Client: The target is the ATP-dependent Clp protease adapter protein ClpS from Bacillota: MSQVKKEQSKKTGIKIKFKEPSLYDVIMLNDDFTTMDFVVAILTELFDKNQPEAVELMLKVHKEGQAAVARYPFDIAETKRRAAVERARAEGFPFQLRLDKV

The starting nanobody, numbered sequentially along its chain, is: EVQLQASGGGFVQPGGSLRLSCAASGSISSLSAVGWFRQAPGKEREFVSAIFPNLGDISYYADSVKGRFTISRDNSKNTVYLQMNSLRAEDTATYYCAPLENMRPISSIDYWGQGTQVTVSS

A model of the two together, with the target as the first chain:
Amino acid sequence: MSQVKKEQSKKTGIKIKFKEPSLYDVIMLNDDFTTMDFVVAILTELFDKNQPEAVELMLKVHKEGQAAVARYPFDIAETKRRAAVERARAEGFPFQLRLDKV
Amino acid sequence: EVQLQASGGGFVQPGGSLRLSCAASGSISSLSAVGWFRQAPGKEREFVSAIFPNLGDISYYADSVKGRFTISRDNSKNTVYLQMNSLRAEDTATYYCAPLENMRPISSIDYWGQGTQVTVSS
Repeated sequence: MSQVKKEQSKKTGIKIKFKEPSLYDVIMLNDDFTTMDFVVAILTELFDKNQPEAVELMLKVHKEGQAAVARYPFDIAETKRRAAVERARAEGFPFQLRLDKV
Repeated sequence: EVQLQASGGGFVQPGGSLRLSCAASGSISSLSAVGWFRQAPGKEREFVSAIFPNLGDISYYADSVKGRFTISRDNSKNTVYLQMNSLRAEDTATYYCAPLENMRPISSIDYWGQGTQVTVSS
């Protein structure tokens, strides 16, 4: 019987043996329907962008088809990706984010 | 739907200036952004500049025109302008303005109108 065994993380000195988590790029993808106003709201409210940064990223998606908008450990990246996509679907937009392991 | 019409092109010597106008059929404040684009013969249409009326008129420029071109709007005239200074031969193109309402790639936009010709030659 095979088991995936996670080593115990409660050792004394766990912070001393702290490993940096794998990082993921959050990639914003183009589409023909998601409004620019919605994208600015997502980038400023969920991804800590100011308005000039959000505009630059949107224009990059316009020109290049995609743009990396942020980099986080997986749990944070996936939580923010899901929140953004849920908000998009509630408004009827096909907005998509992809996570790329760094 | 707001229609946009570019005008104000002409012939100018290198180093000269022109101001293009983009007149709207409806309120420019109802648009997420207004963009300027240009296309030289035999080349793909490229982004030049954009203004975001509802984000405090935040403006953005392609690297090739930064410092030489200024986008602005006059809400009382419902018009967006592109002030083009220090013009170069490579700025020769047909210039278009268009609404930017969504994440659609520039290559998939199919409603450009006639545009306005800018010719920079000695």

Consultant: All structures and binding effects here are predicted by computation, not measured at the bench.

Client: What does p.Arg104Ile/p.Pro105Trp do in the binder's CDR3? Arg104 contacts target Asp31, Asp32 and His62, and Pro105 rests on target Asn30.

Consultant: Predicted affinity decreases, and no reliable binding mode emerges. Lost charge or added bulk could be responsible, but the swaps cannot be separated.

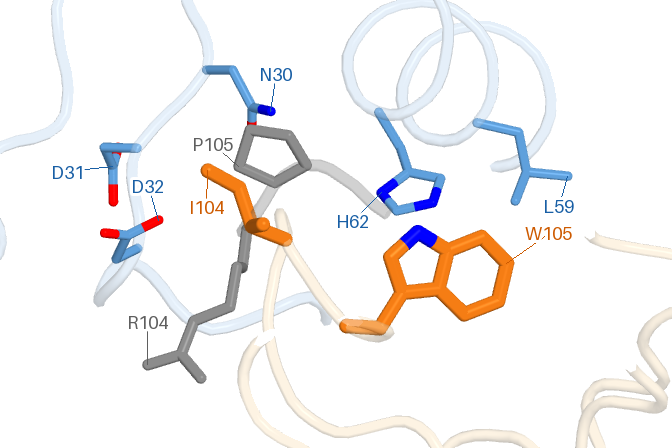
The p.Arg104Ile/p.Pro105Trp swaps near target Asn30, Asp31, Asp32 and His62, with old side chains gray, new ones orange and target residues blue. Here and below, any dashes link polar atoms that lie close in one sampled model; the discussion ignores those that don't recur across predictions.

Client: And p.Met103Arg? This CDR3 methionine nestles among target Met28, Asn30, Asp31, Thr34, Val39 and Val61.

Consultant: It is a much poorer predicted binder, with no dependable placement. Burying a charge in that partly hydrophobic pocket is probably costly.

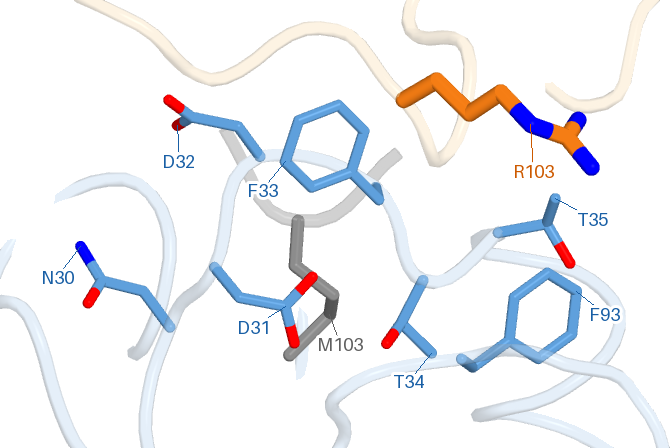
The p.Met103Arg swap, overlaid on the earlier pose, near target Asn30, Asp31 and Thr34.

Client: What about p.Ile106Ser, where CDR3 only grazes target His62 and Lys63?

Consultant: It ranks lower, and its position on the target is uncertain. Such light contacts do not explain the loss.

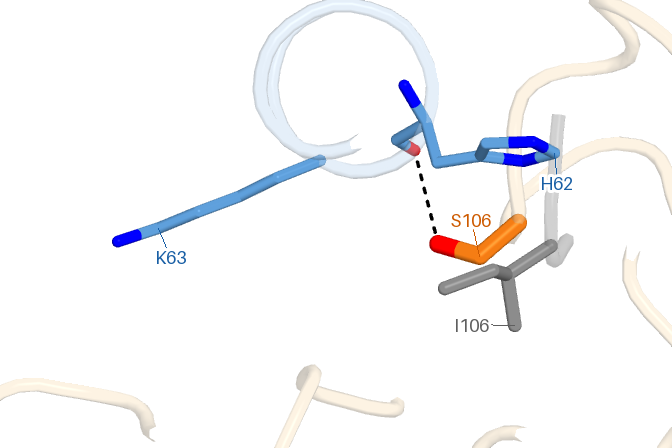
The p.Ile106Ser swap beside target His62 and Lys63.

Client: How does p.Leu55Asp/p.Met103His fare? Leu55 in CDR2 lies against target Val40 and Gln51, while Met103 fills the pocket.

Consultant: The calculation strongly disfavors it and settles on no clear arrangement. Both swaps put polar groups against hydrophobic surface, so either might be to blame.

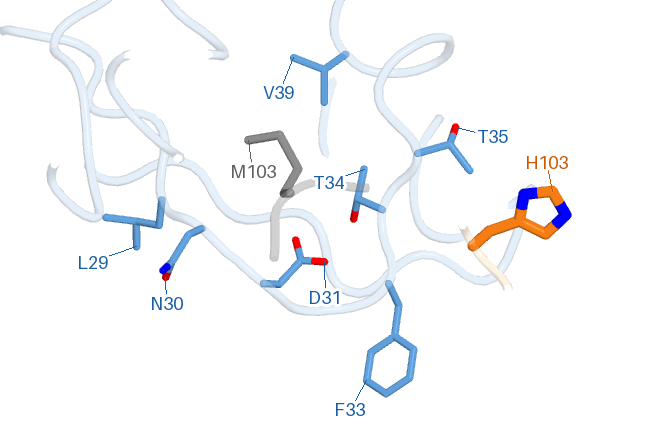
The p.Met103His swap, overlaid on the earlier pose, near target Asn30, Thr34 and Val39.

Client: And p.Ile58Lys/p.Ile106Ser? Ile58 in CDR2 touches target Gln51 and Pro52, and Ile106 brushes target His62 and Lys63.

Consultant: Predicted affinity is lower, without a trustworthy pose. The serine is disfavored by itself, so the lysine's effect remains unclear.

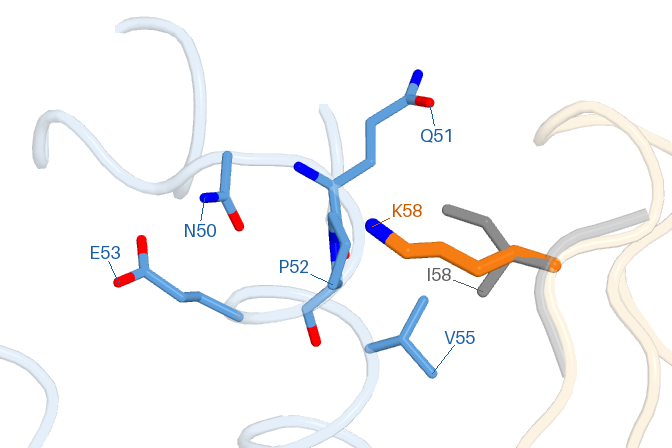
The p.Ile58Lys swap, overlaid on the earlier pose, near target Gln51 and Pro52.

Client: What happens with p.Phe52Asp/p.Ile58Met? Phe52 in CDR2 covers target Met36, Val55 and Met58, with Ile58 against target Gln51 and Pro52.

Consultant: This variant ranks far lower and cannot be placed reliably. A carboxylate on that greasy patch is a plausible cause, though the methionine may contribute.

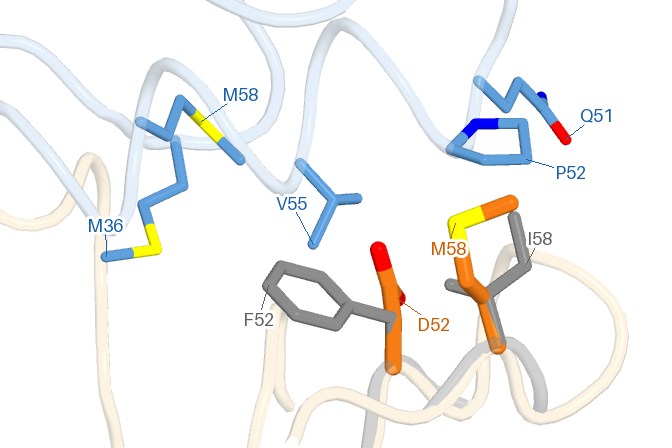
The p.Phe52Asp/p.Ile58Met swaps, overlaid on the earlier pose, near target Met36, Pro52, Val55 and Met58.

Client: What about p.Met103Ser, again replacing the side chain that reaches target Met28, Val39 and Val61?

Consultant: Predicted affinity decreases sharply, and the pose is unresolved. Serine presumably leaves the pocket unfilled. With arginine also disfavored, the site seems to need a nonpolar occupant.

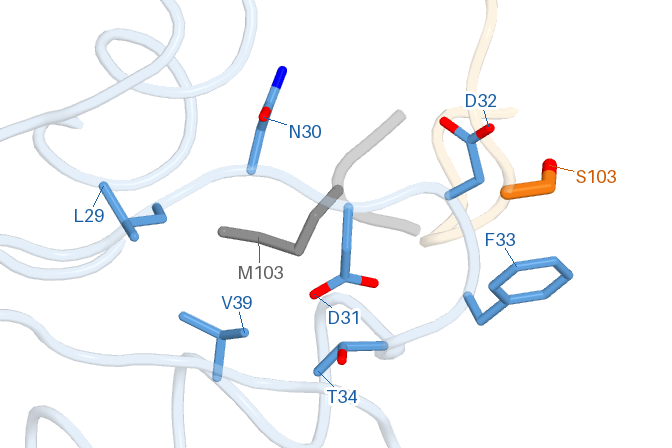
The p.Met103Ser swap, overlaid on the earlier pose, near target Asn30, Thr34 and Val39.

Client: And p.Leu100Trp, at the CDR3 leucine that leans on target Met36?

Consultant: It is a poorer predicted binder, with no convincing fit. The large indole may not suit the available space.

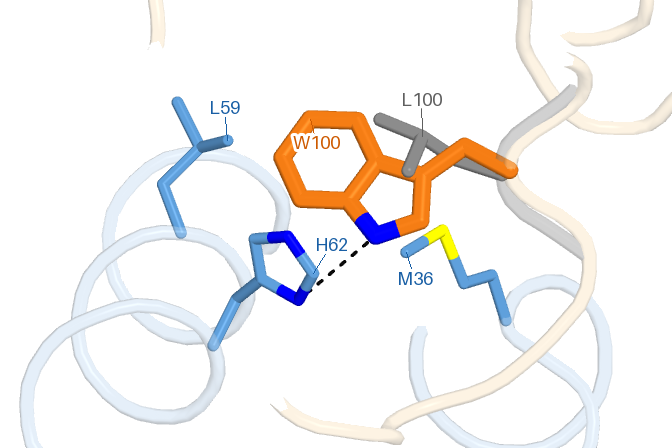
The p.Leu100Trp swap near target Met36, Leu59 and His62.

Client: What does p.Phe52Tyr do to the ring lying on target Met36, Val55 and Met58?

Consultant: Predicted affinity increases, making this the running best. Tyr52 still covers target Met36 and Val55, and trades Met58 for packing and a hydrogen bond with His62. The hydroxyl probably helps by adding a polar anchor while preserving the ring. Binder framework residues also gain contacts, Phe47 with target Lys63 and Tyr60 with the backbone of target Glu56, although binder Leu100 and Glu101 let go of target Met36.

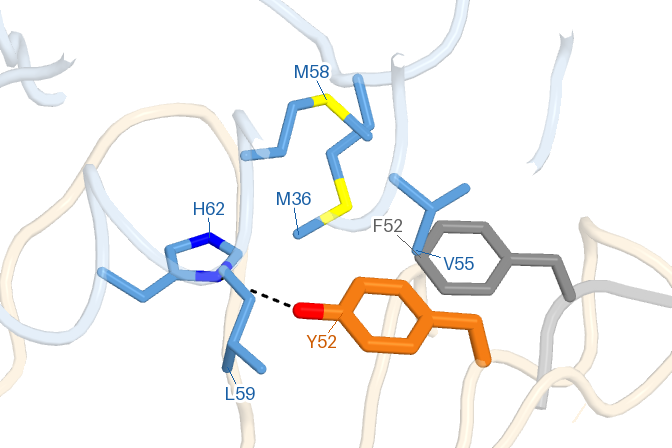
The p.Phe52Tyr swap among target Met36, Val55, Met58 and His62.

Client: On that background, how does p.Leu55Tyr/p.Met103Leu fare? Leu55 now touches only target Val40, and Met103 still occupies the pocket.

Consultant: The calculation strongly favors it, and both swaps enter the running best. Tyr55 spreads over target Met36, Val40, Gln51 and Val55 and hydrogen-bonds to Asp37, including its backbone. Leu103 keeps methionine's contacts, with backbone hydrogen bonds to target Asp31 and Thr34, and also reaches Phe95. Broader coverage and a snugger pocket fit could both help, but neither swap can be credited alone.

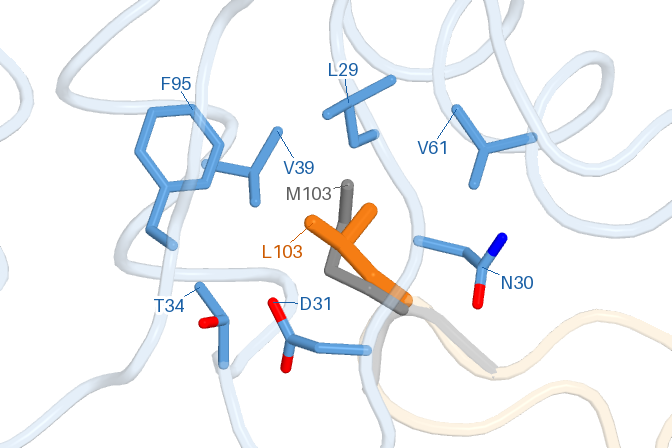
The p.Met103Leu swap among target Asn30, Thr34, Val39, Val61 and Phe95.

Client: And p.Tyr52His? The tyrosine contacts target Met36, Val55 and Leu59 and hydrogen-bonds to His62.

Consultant: Predicted affinity is much lower. Binder His52 retains only target Val55, and binder Tyr55 and Tyr60 lose hydrogen bonds to the target's backbone. The smaller, more polar ring apparently cannot span the patch.

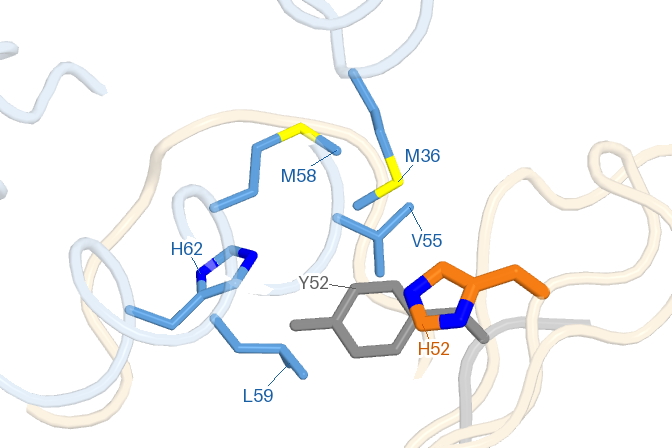
The p.Tyr52His swap near target Met36, Val55, Leu59 and His62.

Client: What about p.Pro105Glu/p.Ser108Thr in CDR3? Pro105 sits on target Asn30, while Ser108 has no lasting target contact.

Consultant: It ranks far below the running best, with no reliable pose. Losing proline may loosen the loop, and glutamate adds negative charge near target Asp32, but this pair alone cannot establish the cause.

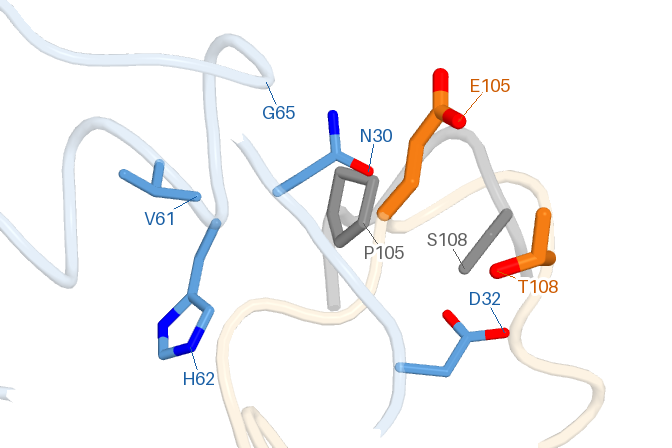
The p.Pro105Glu/p.Ser108Thr swaps, overlaid on the earlier pose, near target Asn30, Asp32 and Gly65.

Client: And p.Ser108Thr by itself, at that noncontacting position?

Consultant: It is a better predicted binder and becomes the running best. Thr108 makes no persistent target contact either, so the interface does not explain the gain. The result does point to Glu105 as the liability in the previous variant.

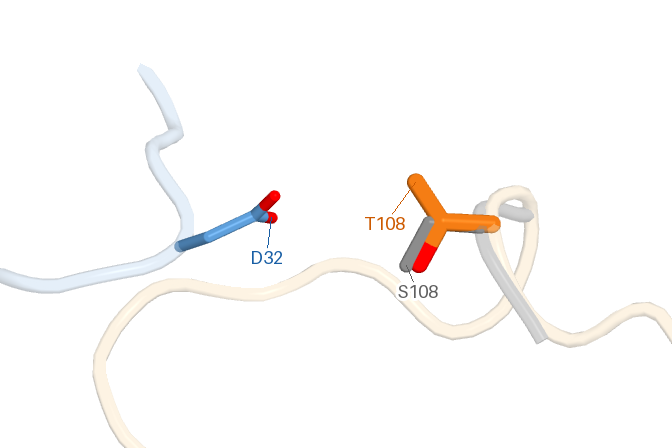
The p.Ser108Thr swap, shown with target Asp32.

Client: What does p.Ile106Val do? Ile106 now forms a backbone-to-backbone hydrogen bond with target His62.

Consultant: Predicted affinity is essentially unchanged, so the running best keeps isoleucine. Valine preserves that bond. Given the earlier serine result, a branched nonpolar residue may help shape the loop here.

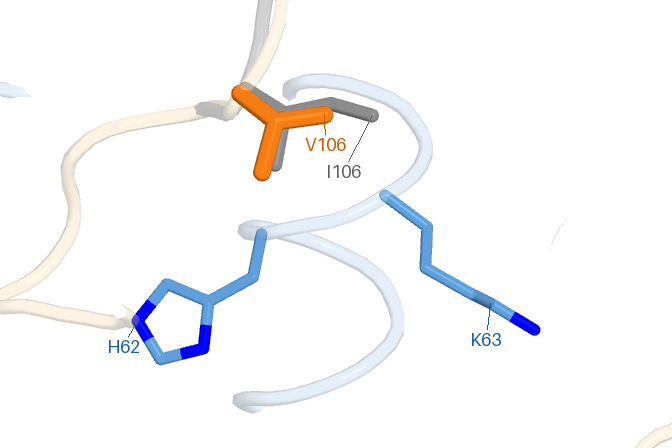
The p.Ile106Val swap beside target His62 and Lys63.

Client: How about p.Ala33Thr/p.Leu103Asp? Ala33 in CDR1 just skims target Met36, and Leu103 fills the pocket reaching target Phe95.

Consultant: The variant is heavily disfavored by the calculation, and its placement is uncertain. Burying aspartate is the likelier problem, given the other polar replacements at 103, though threonine's share is unknown.

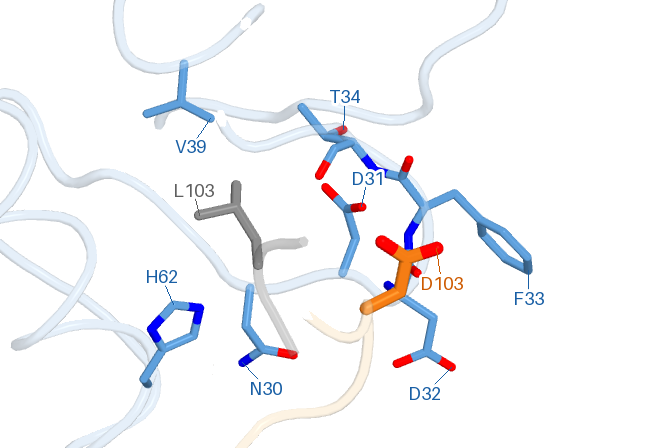
The p.Leu103Asp swap, overlaid on the earlier pose, near target Asn30, Asp31, Thr34 and Val39.

Client: And p.Leu100Glu, with Leu100 now resting against target His62?

Consultant: Predicted affinity decreases steeply, and no clear binding mode remains. Together with the tryptophan result, this suggests a preference for a medium-sized nonpolar side chain.

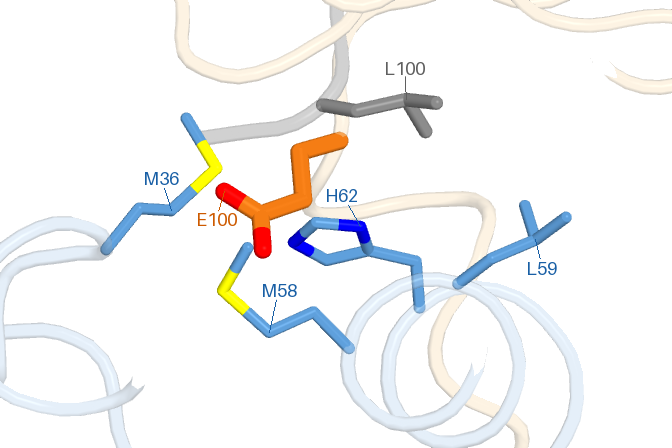
The p.Leu100Glu swap, overlaid on the earlier pose, near target Met36, Leu59 and His62.

Client: What about p.Leu100Tyr/p.Arg104Tyr? Leu100 touches target His62, while Arg104 forms a backbone hydrogen bond with target Asp31 and a salt bridge with Asp32.

Consultant: It is a far poorer predicted binder, lacking a dependable pose. Tyrosine cannot form that salt bridge and may be too bulky at 100, so either swap could matter.

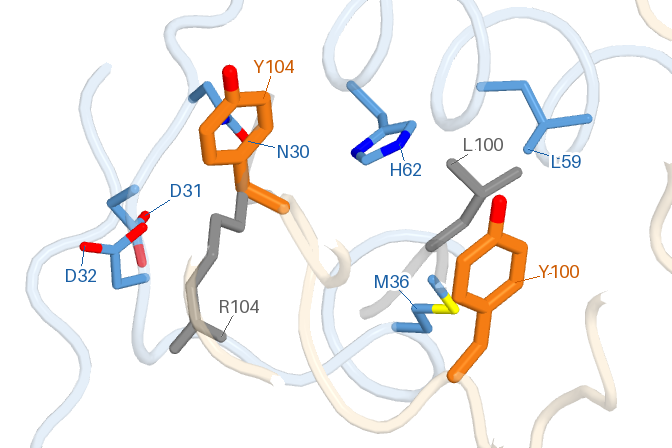
The p.Leu100Tyr/p.Arg104Tyr swaps near target Asp31, Asp32, Met36 and His62.

Client: And p.Ala33Trp/p.Arg104Tyr, changing the alanine that grazes target Met36 and the arginine paired with target Asp32?

Consultant: It ranks much lower and cannot be positioned with confidence. Losing the charge pair is again plausible, but tryptophan may also crowd the interface.

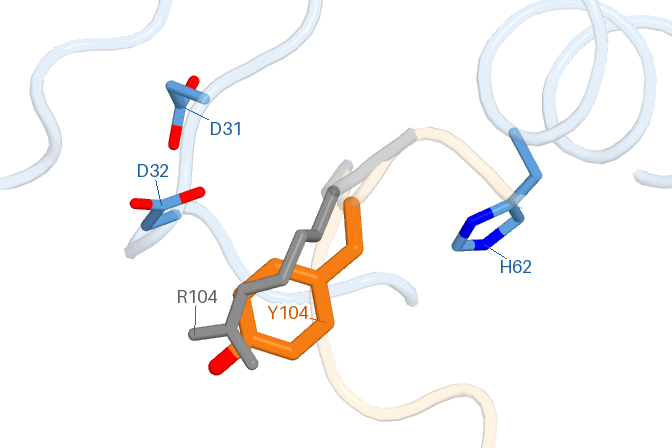
The p.Arg104Tyr swap near target Asp31, Asp32 and His62.

Client: Which design comes out best overall?

Consultant: The one carrying p.Phe52Tyr/p.Leu55Tyr/p.Met103Leu/p.Ser108Thr, which ranks far above the start and has a confidently predicted interface: EVQLQASGGGFVQPGGSLRLSCAASGSISSLSAVGWFRQAPGKEREFVSAIYPNYGDISYYADSVKGRFTISRDNSKNTVYLQMNSLRAEDTATYYCAPLENLRPISTIDYWGQGTQVTVSS

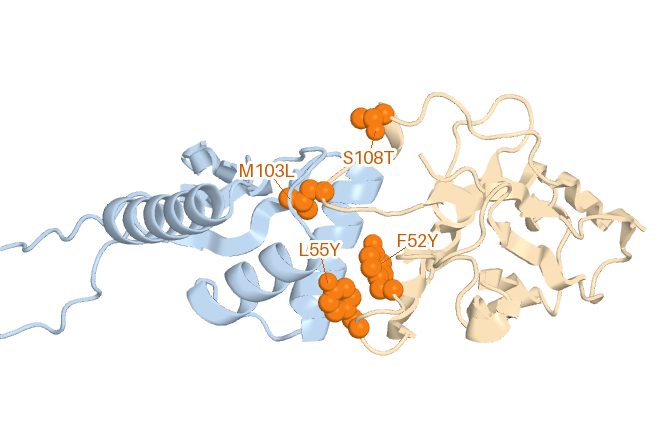
The final complex, with the target pale blue, the binder pale orange and the changed side chains as orange spheres.

Client: So what does this target want from a binder?

Consultant: The predictions favor a nonpolar side chain at binder position 103, with leucine in the best design, filling the pocket lined by target Met28, Val39, Val61 and Phe95. Around it, CDR3 hydrogen-bonds to the backbone of target Asp31, Asp32, Thr34 and His62. Binder Arg104 pairs with target Asp32 and Pro105 lies against target Asn30. Both look worth keeping, although neither is replaced alone.

On the target's helices, the predictions favor tyrosines at binder positions 52 and 55, whose rings cover target Met36 and Val55 while they hydrogen-bond to target His62 and Asp37 respectively. Binder Phe47, Ile58 and Tyr60 extend that surface. Leucine suits binder position 100, isoleucine or valine suits 106, and threonine is favored at 108 for reasons the contacts do not reveal.

The calculations argue against charged or small polar residues at binder position 103, histidine at 52, tryptophan or glutamate at 100, serine at 106, and probably aspartate at 52 and glutamate at 105.